Designing a minibinder for ferrous iron transport protein A

The target is ferrous iron transport protein A from an Acidobacteriota bacterium. Its site combines an exposed strand, nearby loops and arginine-bearing helices.

Target sequence: MHLVSSSDGHRPLSSLREGEHGVVVEMRAPEPGRADRLLALGVTPGARVTMVQTFPGVVFLCDQTKLAVERRVADAILVGPRWNRS

Starting binder, 94 residues: MIEIVPYEDPDDEKNKPKAKITLEDNVLTIEDKNGNIYRAKVEDELKELLEEYLKKADSGTKIRIFIADGFIRIYIKLGDQILVFFVDLDDEEQ

All structures here are computed rather than measured, so every effect on binding is a prediction. Each variant is made from, and compared with, the best design so far, called the working design. Swaps are always in the binder.

What does L46Q/L49M/V84A do? Binder helix residue L46 rests on target A68, V69 and E70, and its neighbor L49 on target P56, G57 and V59. Binder V84 touches target L41, T65 and L67 and pairs its backbone with target K66 and A68.

Prediction: The variant is less likely to bind, by the model, and has no reliable placement. Weaker hydrophobic packing is a plausible cause, but no single swap can be blamed.

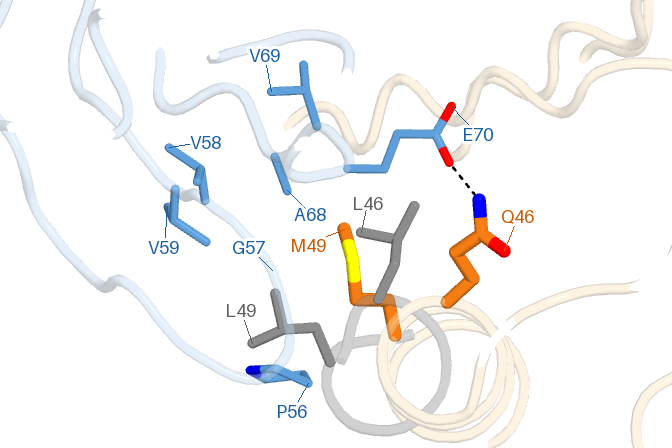
L49M and L46Q near target P56, G57, V59 and A68 to E70, with old side chains gray, new ones orange and target residues blue. Each close-up shows one of several predicted models, with close polar atoms joined by dashes; the text counts only contacts that most of the models share.

How does E45D fare? Binder helix residue E45 lies against target P56 and G57 and forms a salt bridge with target R71.

Prediction: The swap is harmless in the model, but is not kept. Aspartate leaves target P56 while retaining the salt bridge, suggesting that either acid reaches far enough.

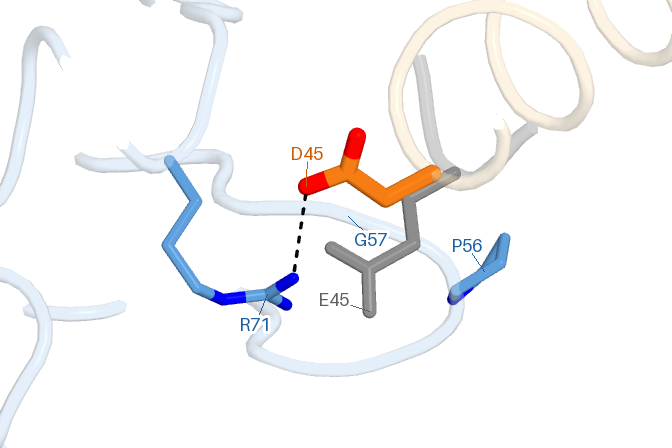
E45D beside target P56, G57 and R71.

What about K41N/D69E/F85T? Binder K41 grazes target E70, binder loop residue D69 pairs with target R37, and binder strand residue F85 rests on target A68.

Prediction: Predicted affinity decreases sharply, and no dependable complex emerges. Losing the aromatic ring may matter, though the swaps cannot be separated.

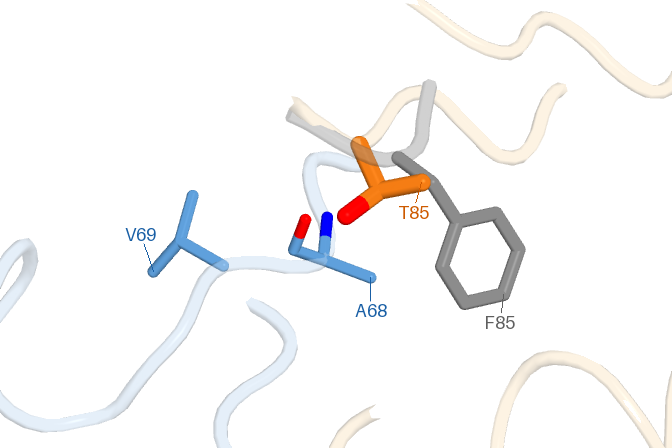
F85T near target A68 and V69, with the variant overlaid on the earlier design's pose.

What happens with F85W, which enlarges the ring lying on target A68?

Prediction: This is a far poorer predicted binder, which the model cannot place with confidence. Tryptophan may be too bulky for a space that fits phenylalanine.

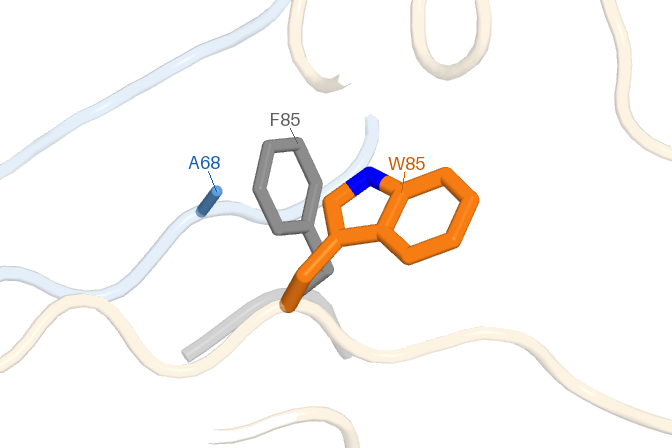
F85W beside target A68.

How does L83W compare? Binder L83, on the pairing strand, sits against target K66 and L67.

Prediction: It underperforms badly in silico, leaving the binding arrangement uncertain. The large, rigid ring may crowd the paired strands.

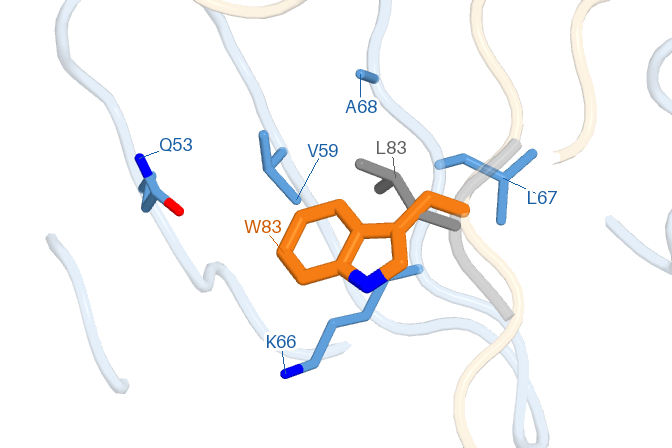
L83W among target Q53, V59, K66, L67 and A68.

What follows from L46H, replacing the leucine against target A68, V69 and E70?

Prediction: The swap is predicted to be very harmful, and no convincing docking results. A polar ring probably fits this largely nonpolar patch poorly.

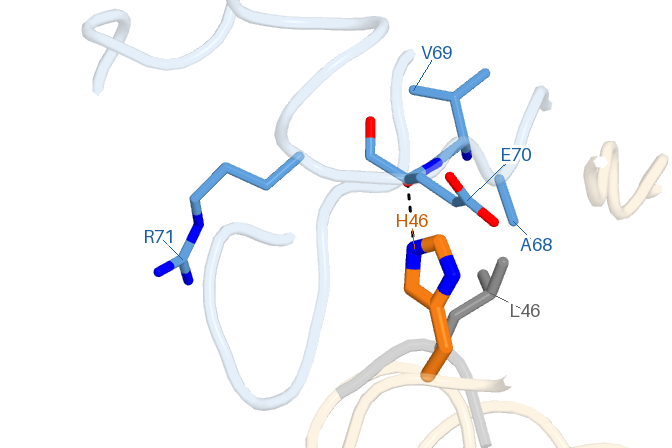
L46H near target A68, V69, E70 and R71.

What does L83D do to the leucine's contact with target K66 and L67?

Prediction: The variant is much less likely to bind, by the model, and finds no settled position. Despite the nearby lysine, a partly buried charge is probably costly. With the tryptophan result, this suggests a need for a medium-sized hydrophobic residue.

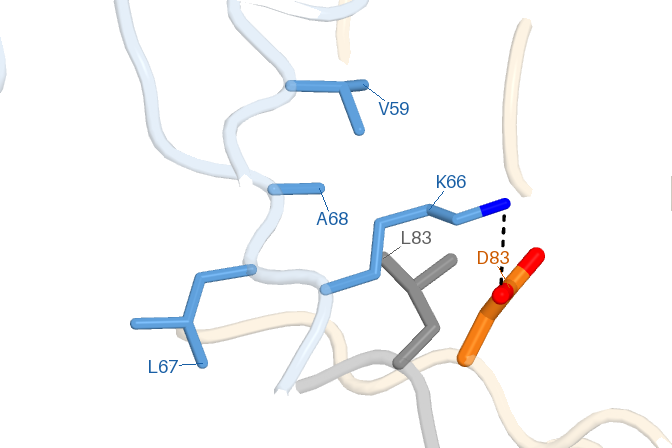
L83D near target V59, K66, L67 and A68.

And K41Q/L83S/D88E? Binder K41 brushes target E70, and binder L83 touches target K66 and L67. Binder strand residue D88 forms salt bridges with target R34 and R72, close to the like-charged target E31.

Prediction: Predicted affinity decreases steeply, with no trustworthy complex. L83S is a suspect given the other results there, but is not tested alone.

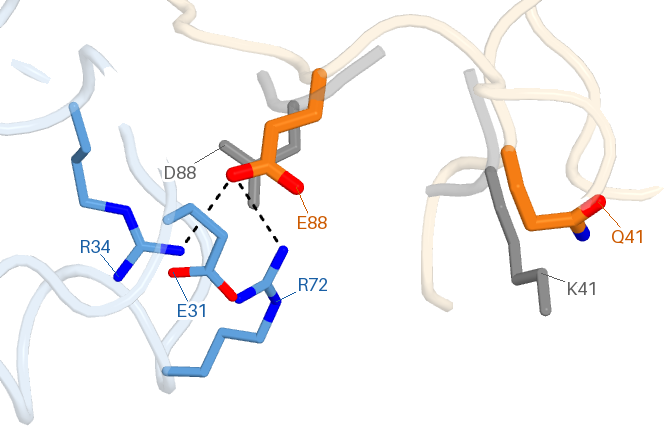
D88E and K41Q, with target E31, R34 and R72.

What does D88E do by itself, lengthening the acid that meets target R34 and R72?

Prediction: It is a better predicted binder and becomes the working design. Glutamate keeps the salt bridges and touches target V73, while binder F86 gains contact with target V69 and V73. The extra reach may ease the fit. The previous variant's decline therefore probably comes from its other swaps.

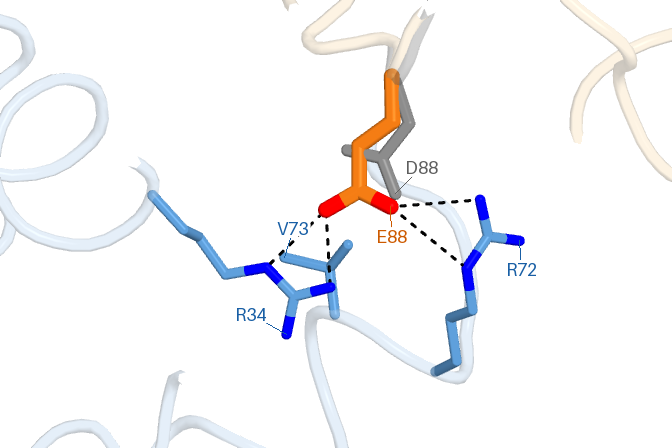
D88E beside target R34, R72 and V73.

How does E88Q fare? Binder E88 pairs with target R34 and R72 and touches target V73.

Prediction: The swap is predicted to be strongly harmful. Glutamine only skims the arginines. Since it is nearly the same shape as glutamate, the lost charge is the likely reason.

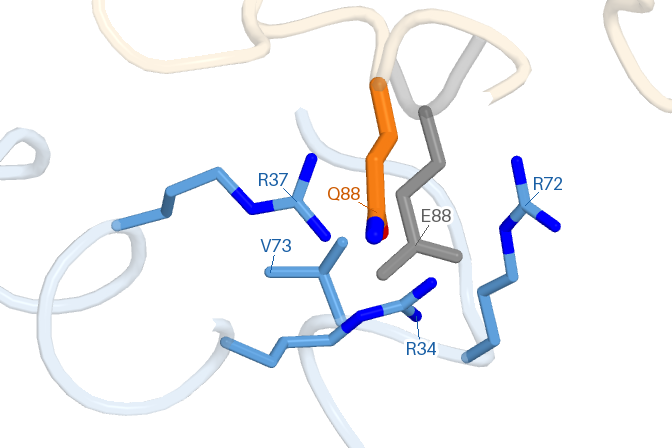
E88Q near target R34, R37, R72 and V73.

What about I82E? Binder I82, on the pairing strand, makes only glancing contact with target K66 in the working design.

Prediction: The variant outperforms the working design in silico and replaces it. Glutamate likewise hardly meets target K66. Binder E45 shifts its packing from target G57 to F55, and binder L49 leaves target P56 and G57. These contacts do not explain the gain.

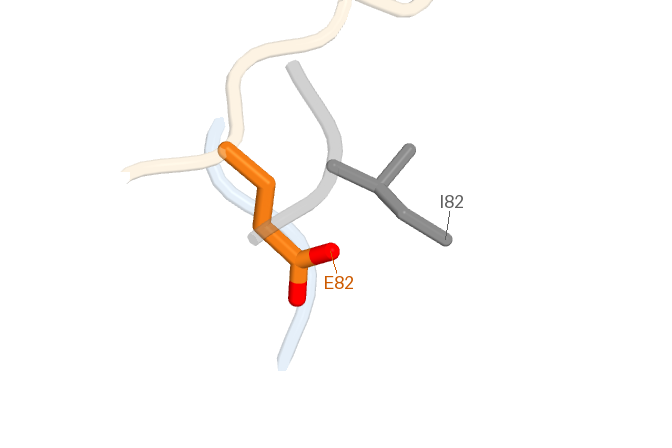
I82E, with no target residue close enough to be drawn.

What comes of L46T, a smaller, polar replacement for the leucine on target A68, V69 and E70?

Prediction: Predicted affinity decreases. Threonine hydrogen-bonds to target E70 but loses target A68 and V69. The new bond apparently cannot repay the lost packing, in keeping with the histidine result.

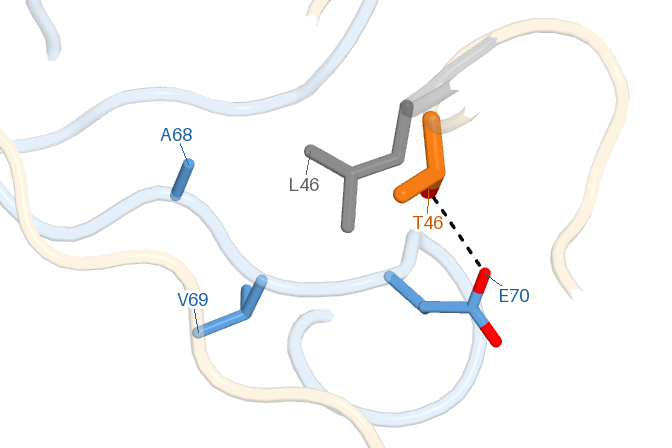
L46T beside target A68, V69 and E70.

How does F71V/R73E/Q81D compare? On one binder strand, F71 rests on target R37 and R73 grazes target L41. On the next, Q81 now has no consistent partner.

Prediction: The variant is more likely to bind, by the model, and all three swaps carry forward. Binder V71 still touches target R37, binder E73 forms a salt bridge with it and packs against target L41, and binder D81 pairs with target K66. Binder F66 also reaches target R37. Better charge matching is a likely reason, though no swap can be credited individually.

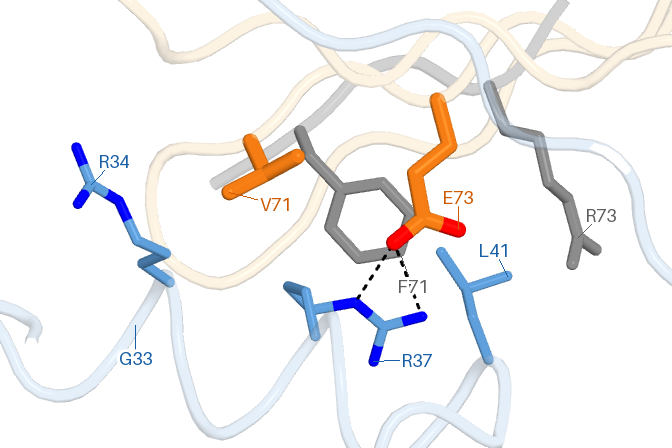
F71V and R73E near target G33, R34, R37 and L41.

What does E43R/E45M/F85P do? Binder loop residue E43 contacts target E70, including a backbone hydrogen bond. Binder E45 meets target F55, P56 and G57 and pairs with target R71, while binder F85 covers target A68.

Prediction: It is a much poorer predicted binder, without a credible bound arrangement. Methionine cannot form the salt bridge and proline may distort the pairing strand, but their shares, and the arginine's, are unknown.

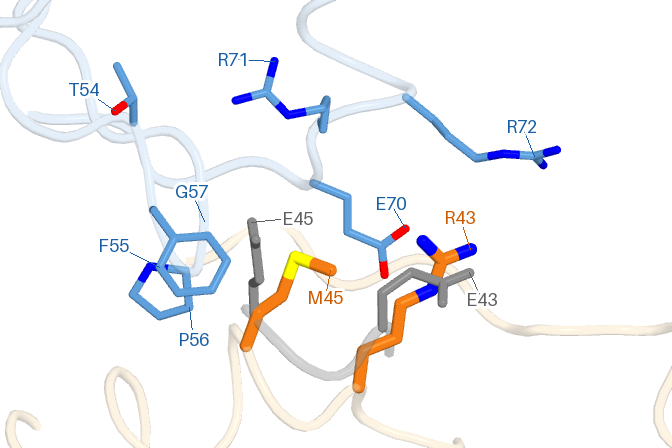
E45M and E43R near target F55, P56, G57, E70 and R71.

What does E88Q do in the current working design, where binder E88 still pairs with target R34 and R72?

Prediction: It underperforms by a wide margin in silico. Glutamine touches target E31 and hydrogen-bonds to target R72, but this apparently cannot replace the salt bridges.

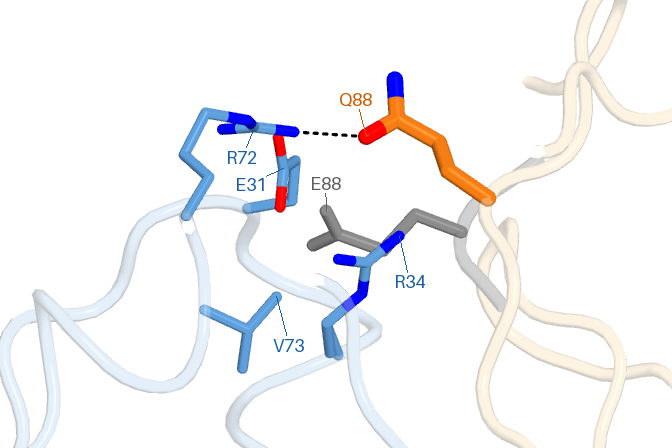
E88Q near target E31, R34, R72 and V73.

How does V84I fare? Binder V84 touches target L67 and shares backbone hydrogen bonds with target K66 and A68.

Prediction: Predicted affinity is essentially unchanged, and valine stays. Isoleucine preserves the pairing and adds contact with target T65, so there seems to be room for an extra carbon but little reward.

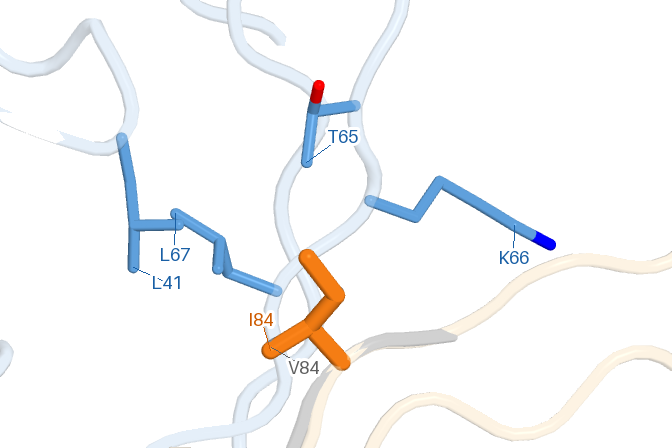
V84I among target L41, T65, K66 and L67.

The best design overall carries F71V/R73E/Q81D/I82E/D88E. It is a far better predicted binder than the start, with a confidently modeled interface.

Final sequence: MIEIVPYEDPDDEKNKPKAKITLEDNVLTIEDKNGNIYRAKVEDELKELLEEYLKKADSGTKIRIFIADGVIEIYIKLGDDELVFFVELDDEEQ

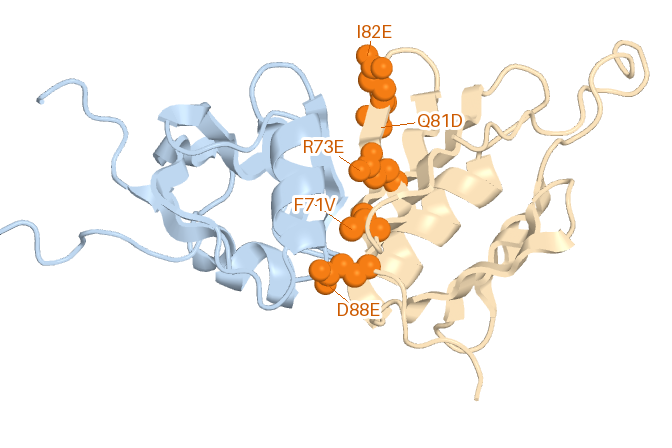
The final complex, with the target pale blue, the binder pale orange and side chains that differ from the start as orange spheres.

What does this target want from a binder? The predictions favor a strand whose backbone pairs with target K66 and A68 through binder positions 84 and 86. Around it they favor fitted hydrophobic side chains: leucine at binder 46 and 83, valine or isoleucine at 84, and phenylalanine at 85. Binder F86, never swapped, lies against target R34, R37, L38, L41 and V69.

Around that core, they favor acids facing the target's positive charges. Glutamate at binder 88, meeting target R34 and R72, is the clearest case, and either acid serves at binder 45 against target R71. Binder E73 and D81, facing target R37 and K66, are supported only together with V71, and the benefit of binder E82 is unexplained.

The predictions argue against neutralizing binder 88, putting polar residues at 46, an acid at 83, or tryptophan at 83 or 85.